The target is the SOS response protein UmuD from Prochlorococcus, a serine peptidase of family S24.

Target sequence: MGSNRSRSSSTEGLSSLLIPTISAGFPSPAEDYIELGIDLNKYLIKNPISTFFLRVSGNSMNNAGIYNNDLLIIDRSINPNPGHIVVALLDGEFTLKRLIKKQDSYYLKADKENYPAINLYEYIDIQIWGVAIYSIHELQQSKV

Starting nanobody, numbered sequentially along the chain: EVQLVESGGGLVQAGGSLRLSCVASGIDVSTNQMAWYRQPPGNERDWVATIIKDLPLYADSVKGRFTVSRDNAKNTLYLQMNSLEPEDTATYYCWDYDNRIWGQGTLVTVSS

Structure prediction before any mutation:
């Protein structure tokens, strides 16, 4: 039960793609020609056990710089705070929202016009699953 | 095997205080998103408070009077209720978002 799993969805938001991170005998950068390189696992991942990877599906967060097909890095150990981009469970589906605070109340909002903010306390089905810490956008795309 | 057991309810005069406890088994209270709901007599369940990691959130009707907290060593979620009003009379339920289960509830009656 400790493995990460992907779960596809037809709705805008997130398609889960779980990439287990396992390393045995990780090469030392000081021994190899890669001493000038960055170890992305060490740079990006602070808590490997609580860190998850999801594939972004849809465009609801484009104004936050998160685009369709991005690799999203989520840390479930981080306390969510206003301004954070979070992965929420809504009706059993992962979705990407910004946590905002207005007049002492908390809301989840897509970074898109015309999407209503969702009041966290109105629904028993709304859960903040984790805090998004990075979005990795592949810039090298070619047309078929 | 996840269970939530609430306790600490009772009869209290308006202006009084109570502390509710929700003892969990089969889950780790420190990691789950958890909430308190209440069901006034003859009404639907209303949201009271949620705790997300260390971030508490409160319904407008209880802000400043109620405090949600947890004790990780005792695997227990608390609701401290101060300045109680008759409209706080309800059965109070603990909710675990991760496992989607309720406790059995504990009755709070606030008399004027």
């Amino acid at each position: 039960m400790g493995s990460n799993r992907s779960r596809s969805s037809s709705t805008e938001g997130l398609s889960s793609l779980l990439i287990p991170t396992i390393s045995a005998g990780f090469p030392s950068p000081a021994e190899d020609y890669i001493e000038l390189g960055i170890d992305l696992n060490k740079y990006l991942i602070k808590n490997p056990i609580s860190t998850f990877f999801l594939r972004v599906s849809g465009n609801s967060m484009n104004n936050a710089g998160i685009y369709n097909n991005d690799l999203l890095i989520i840390d479930r150990s981080i306390n969510p705070n206003p301004g954070h981009i979070v992965v929420a469970l809504l009706d059993g589906e992962f979705t990407l929202k910004r946590l905002i605070k207005k007049q002492d109340s908390y809301y989840l909002k897509a970074d898109k016009e015309n999407y209503p903010a969702i009041n966290l306390y109105e629904y028993i089905d709304i859960q903040i699953w984790g805090v998004a810490i990075y979005s990795i956008h592949e810039l090298q795309q070619s047309k078929v | 095997e996840v269970q939530l057991v609430e306790s600490g309810g009772g009869l209290v005069q308006a202006g009084g205080s109570l502390r509710l406890s929700c003892v969990a088994s089969g889950i780790d209270v420190s990691t789950n998103q958890m909430a308190w709901y209440r069901q006034p007599p003859g009404n639907e369940r209303d949201w009271v408070a949620t705790i997300i990691k260390d971030l508490p959130l409160y319904a407008d009707s209880v802000k400043g009077r109620f405090t949600v907290s947890r004790d990780n060593a005792k695997n227990t979620l608390y609701l401290q209720m101060n300045s109680l009003e008759p409209e706080d009379t309800a059965t109070y339920y603990c909710w675990d978002y991760d496992n989607r289960i309720w406790g059995q509830g504990t009755l709070v009656t606030v008399s004027s």

Nothing here was measured: all structures and effects on binding are computed predictions.

Does the nanobody mutation Arg100→His improve complementarity at the interface with the target?

Prediction: No, binding worsens. Arg100 in CDR3 forms a salt bridge with the target's loop residue Asp125, and the variant cannot be placed reliably on the target. Histidine is shorter and mostly uncharged, so it probably cannot sustain that pairing. The starting design remains the current lead.

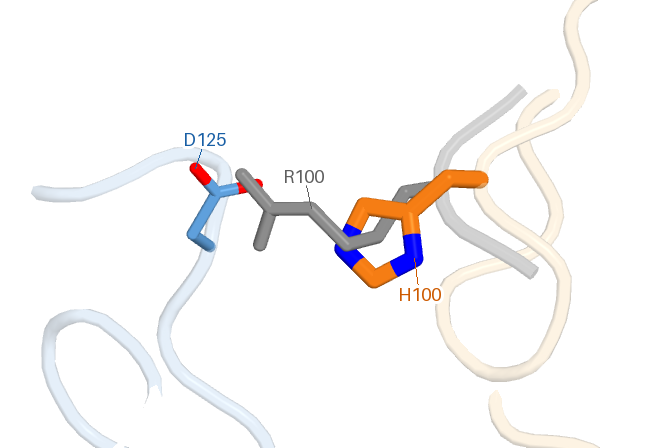
Arg100→His beside Asp125, with the old side chain gray, the new one orange and target residues blue. Here and below, any dashes link polar atoms that lie close in one sampled model; only those that persist from model to model count as bonds in the text.

What is the verdict on Leu55→Asp/Tyr97→Asp: a help, a hindrance, or neither for binding?

Prediction: A hindrance. Leu55 in CDR2 rests on the target's Pro80, while Tyr97 in CDR3 lies against its Ile124, Ile126 and Gln127. With both replaced, no dependable binding mode emerges. Putting carboxylates against largely nonpolar surfaces is likely costly, though either mutation could be responsible.

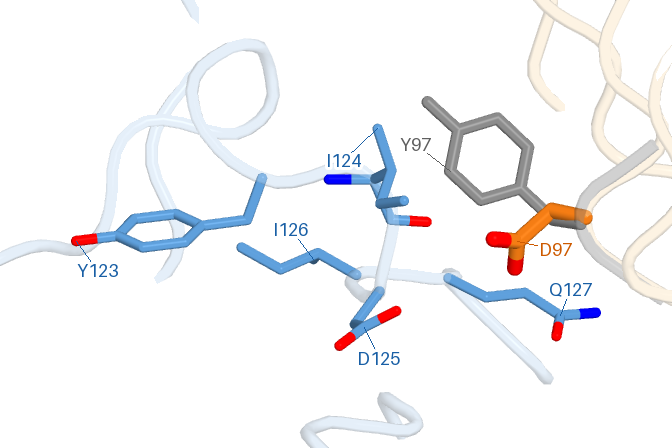
Tyr97→Asp laid onto the earlier design's pose, near target residues Tyr123 through Gln127.

Is binding to the target enhanced in the Leu55→Gln/Tyr97→Phe variant?

Prediction: No, it is diminished. The same two positions change more gently, yet the variant's placement is uncertain. Glutamine brings a polar amide to the spot that meets the target's Pro80, and phenylalanine keeps the ring at 97 without its hydroxyl. Their effects cannot be separated here.

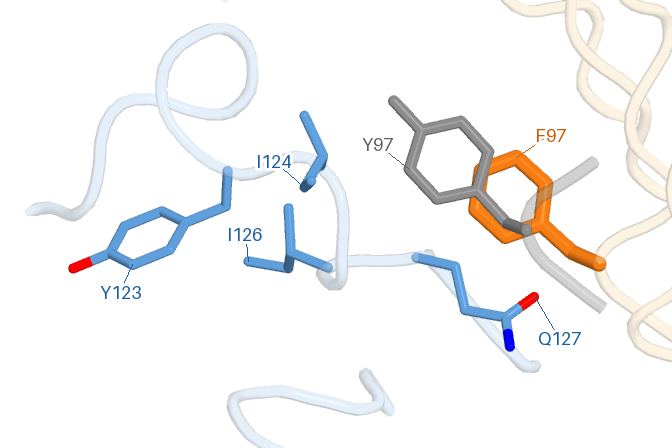
Tyr97→Phe with the target's Tyr123, Ile124, Ile126 and Gln127.

Would the Pro56→Ile/Asp98→Gly variant bind more weakly than the current lead, or more strongly?

Prediction: More strongly, most likely. In CDR2, Pro56 only grazes the target's Tyr106, and Ile56 makes no lasting contact. In CDR3, Gly98 gives up the hydrogen bond from Asp98 to the target's Gln127. Elsewhere, the nanobody's Lys53 gains a hydrogen bond to the backbone of the target's Arg76. Removing a proline and adding a glycine both free the backbone, so the loops may settle differently. This variant becomes the current lead.

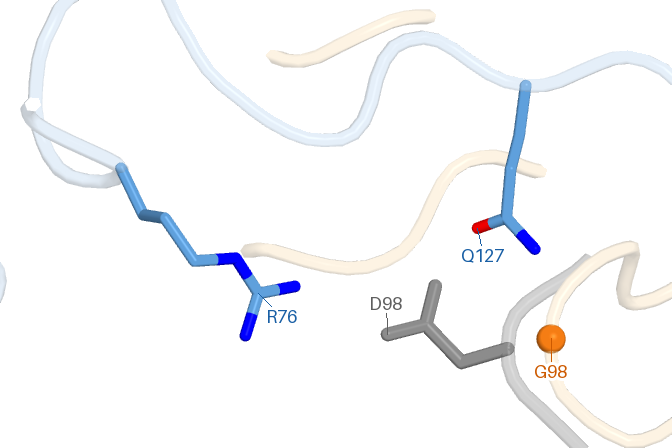
Asp98→Gly with the target's Arg76 and Gln127.

Would the Lys53→Thr/Tyr97→Phe variant bind less well than the current lead?

Prediction: Yes, far less well. Besides bonding to the target's Arg76, Lys53 in CDR2 runs along Ser77, Ile78, Asn79 and Pro80. The variant has no trustworthy docked arrangement. Threonine is probably too short to cover the stretch that lysine spans in this lead, but the change at 97 may also contribute.

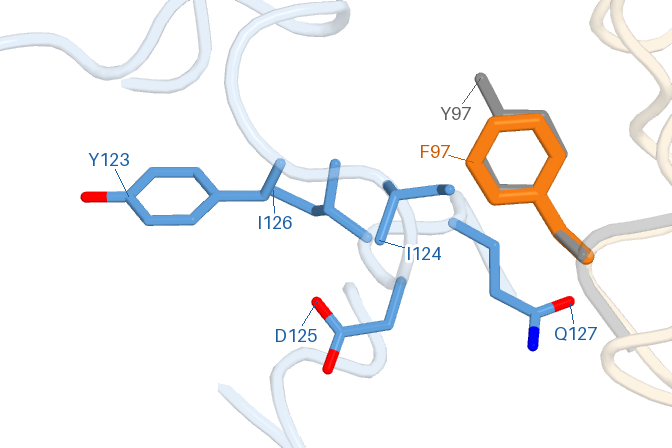
Tyr97→Phe laid onto the earlier design's pose, beside target residues Tyr123 through Gln127.

Does Asp28→Thr/Tyr97→Phe improve the fit to the target?

Prediction: No, binding is about unchanged. Position 28 in CDR1 has no stable contact as either residue. Phe97 keeps the packing against the target's Ile124 and Gln127, losing only Ile126. The hydroxyl therefore seems dispensable here, which suggests that Tyr97→Phe alone does not account for the earlier setbacks. The current lead stays.

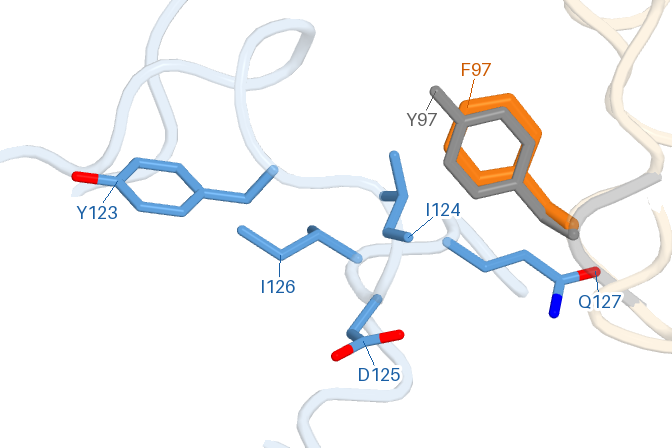
Tyr97→Phe among the target's Tyr123, Ile124, Asp125, Ile126 and Gln127.

Is Thr50→Trp/Tyr97→Phe a help, a hindrance, or neither?

Prediction: A large hindrance. Thr50 in CDR2 does not consistently reach the target, and the variant cannot be docked with any certainty. Since Phe97 was tolerated alongside Thr28, suspicion falls on the bulky tryptophan, which may lack room among its present neighbours, or on the combination.

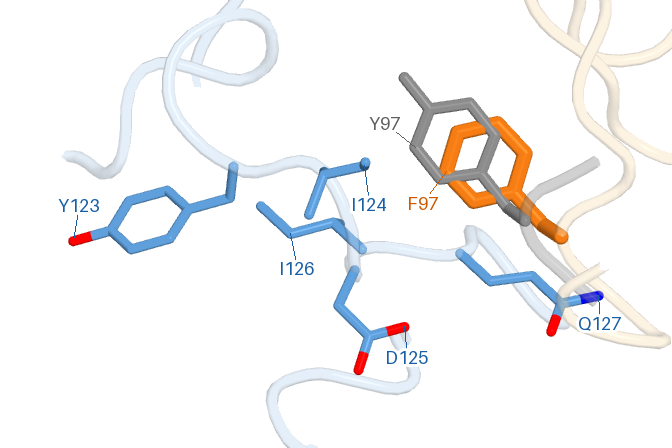
Tyr97→Phe next to target residues Tyr123 through Gln127.

Is binding enhanced by Ile52→Leu?

Prediction: No, it is diminished. Ile52 in CDR2 sits against the target's loop residue Pro80 and strand residue Ile128. Leucine is equally large and nonpolar, yet no reliable complex results. Moving the side chain's branch point may spoil the fit in this setting, but the contacts offer no clear explanation.

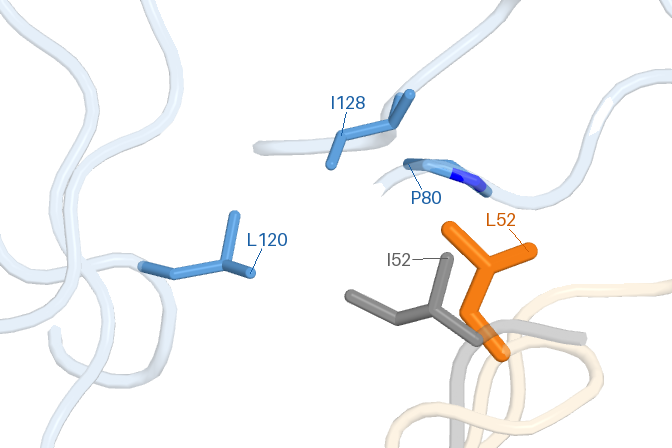
Ile52→Leu with the target's Pro80, Leu120 and Ile128.

Would Thr50→Trp/Leu57→Ala weaken or strengthen binding relative to the current lead?

Prediction: It would most likely strengthen it. Trp50 packs against the target's Tyr106, Leu120 and Tyr121, an aromatic and aliphatic patch well suited to an indole ring. Leu57, also in CDR2, touched Tyr106 and Leu120, whereas Ala57 keeps only Tyr106. The nanobody's Asp54 also stops packing on the target's Asn79. Shrinking residue 57 plausibly frees the space that tryptophan needs, which would explain why Trp50 fared badly with Leu57 present. Both mutations enter the current lead.

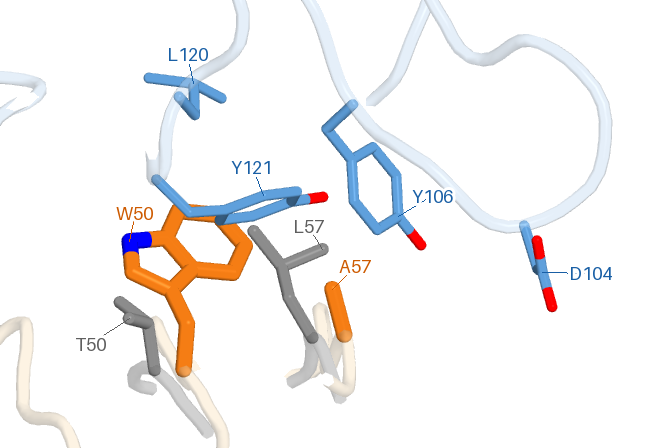
Leu57→Ala and Thr50→Trp with the target's Asp104, Tyr106, Leu120 and Tyr121.

Would Ile52→Leu, made on this new background, bind less well than the current lead?

Prediction: No, it would bind better. Leu52 touches the same target residues as isoleucine, Pro80 and Ile128, so contacts alone do not explain the gain. The background differs from the earlier attempt only by Trp50 and Ala57, suggesting that these reshape the surroundings in leucine's favor. Leu52 is carried forward.

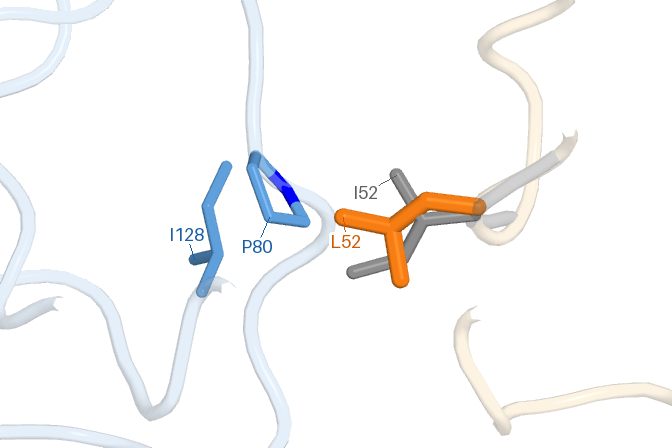
Ile52→Leu beside the target's Pro80 and Ile128.

Does Leu52→Gly/Ala57→Gly improve complementarity with the target?

Prediction: No, binding worsens greatly. Glycines remove both the side chain that meets the target's Pro80 and Ile128 and the methyl group that now meets its Tyr106 and Tyr121. The variant finds no well-defined position. Lost nonpolar packing and a floppier CDR2 are both plausible causes.

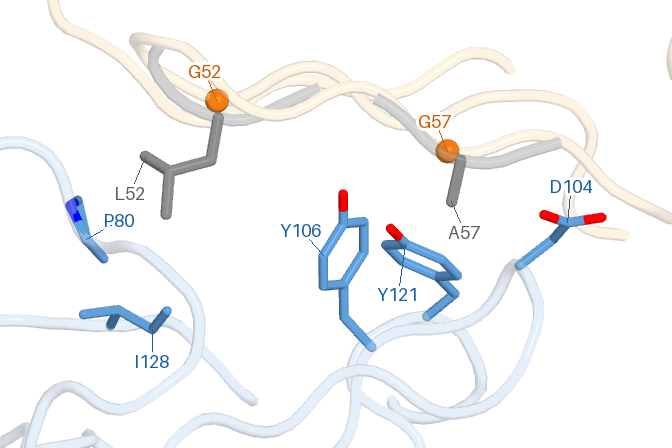
Ala57→Gly and Leu52→Gly with the target's Pro80, Asp104, Tyr106, Tyr121 and Ile128.

How does Lys53→Thr/Tyr97→Phe fare on the current lead: help, hindrance, or neither?

Prediction: Neither, really. Lys53 now touches only the target's Asn79, and threonine does the same. Phe97 stays on the target's Ile124, although the packing and main-chain hydrogen bond that Tyr97 made with Gln127 disappear. This pair was very damaging earlier, perhaps because lysine then had a much broader footprint to lose. It is not adopted.

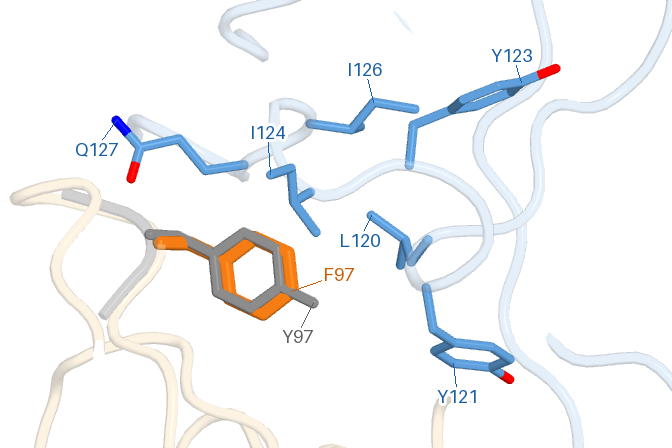
Tyr97→Phe with the target's Leu120, Tyr121, Tyr123, Ile124, Ile126 and Gln127.

Is binding enhanced in the Lys53→Ser/Trp95→Tyr variant?

Prediction: Yes, it is enhanced. Ser53 keeps the contact with the target's Asn79 and adds a hydrogen bond to it, a natural match between a small hydroxyl and a polar loop residue. In CDR3, Tyr95 does what Trp95 did, packing on the target's Ile124 and hydrogen bonding to its backbone. The new bond is an appealing explanation, but neither mutation is tested alone. Both join the current lead.

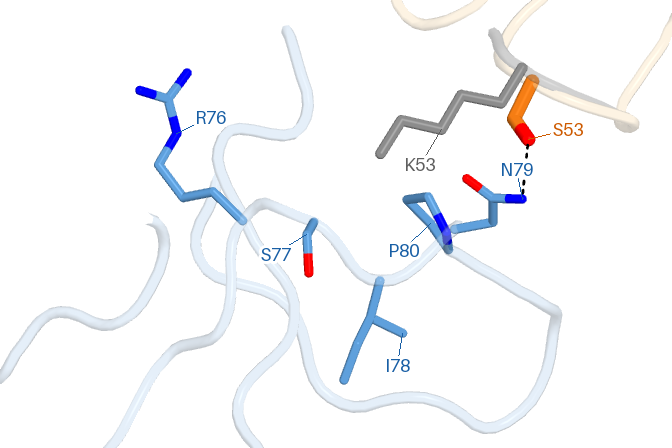
Lys53→Ser along the target's Arg76, Ser77, Ile78, Asn79 and Pro80.

Would the Tyr97→Leu variant bind more weakly than the current lead, or more strongly?

Prediction: More weakly, most likely. Tyr97 packs on the target's Ile124 and uses its own backbone to hydrogen bond with Gln127. Leu97 merely brushes Ile124, Ile126 and Gln127. As phenylalanine is sometimes tolerated, this site seems to need a broad, flat ring, with nonpolar character alone being insufficient. Tyr97 stays.

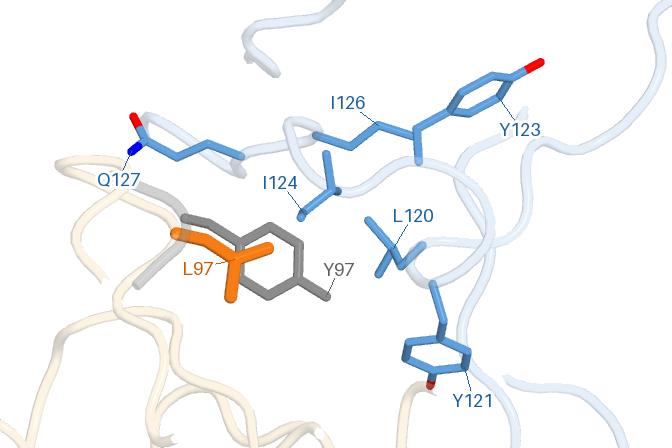
Tyr97→Leu with the target's Leu120, Tyr121, Tyr123, Ile124, Ile126 and Gln127.

Would the Asp54→Glu/Leu55→Tyr variant bind less well than the current lead?

Prediction: Yes, less well. Position 54 trades a faint contact with the target's Asn79 for one with Asn81. Tyr55 retains leucine's packing on the target's Pro82 and Tyr106, and adds packing and a hydrogen bond with Asn81. However, the nanobody's Leu52 loses touch with Ile128, and Ser53 loses its bond to Asn79. The larger residues may displace CDR2, costing more than they gain, so neither is kept.

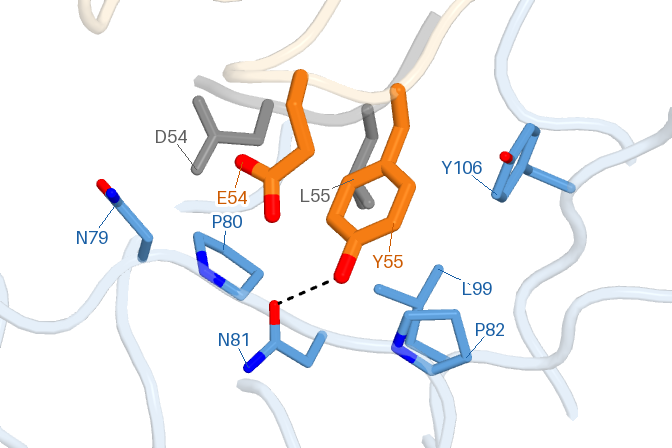
Leu55→Tyr and Asp54→Glu with the target's Asn79, Pro80, Asn81, Pro82, Leu99 and Tyr106.

The best design overall carries Thr50→Trp/Ile52→Leu/Lys53→Ser/Pro56→Ile/Leu57→Ala/Trp95→Tyr/Asp98→Gly. It is predicted to bind far better than the starting nanobody, with a confidently modelled interface.

Final sequence: EVQLVESGGGLVQAGGSLRLSCVASGIDVSTNQMAWYRQPPGNERDWVAWILSDLIAYADSVKGRFTVSRDNAKNTLYLQMNSLEPEDTATYYCYDYGNRIWGQGTLVTVSS

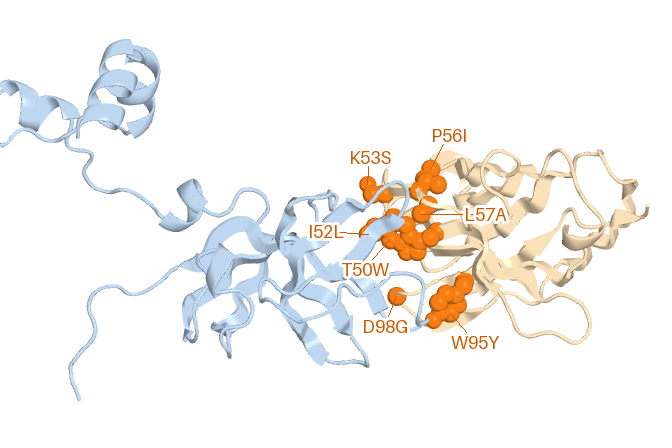
The whole final complex, with the target pale blue, the nanobody pale orange and side chains that differ from the start as orange spheres.

For this target, the predictions favor nonpolar packing edged by hydrogen bonds. The target's Tyr106, Leu120 and Tyr121 suit a large aromatic at nanobody position 50 paired with a small alanine at 57, while framework Trp47 also covers Tyr121. Its Pro80 and Ile128 take an aliphatic residue at 52, preferably leucine once Trp50 and Ala57 are present, and its Pro82 and Tyr106 take leucine at 55. The target's Ile124 gathers the nanobody's aromatic Tyr95, Tyr97 and Trp102.

Among the polar contacts, the nanobody's Gln33 bonds to the backbone of the target's Ile126 and Ile128, Tyr95 to the backbone of Ile124, and Ser53 to Asn79. The acidic target residues are met by basic ones, with Lys63 forming a salt bridge to Asp104 and Arg100 lying against Asp125.

The predictions disfavor histidine at 100, losing the ring at 97, glycines at both 52 and 57, and tryptophan at 50 while 57 is still leucine. Variants with aspartate or glutamine at 55, or with 54 and 55 enlarged together, also fare worse. Each mutation is best judged with its neighbours, since the same change can hurt on one background and help on another.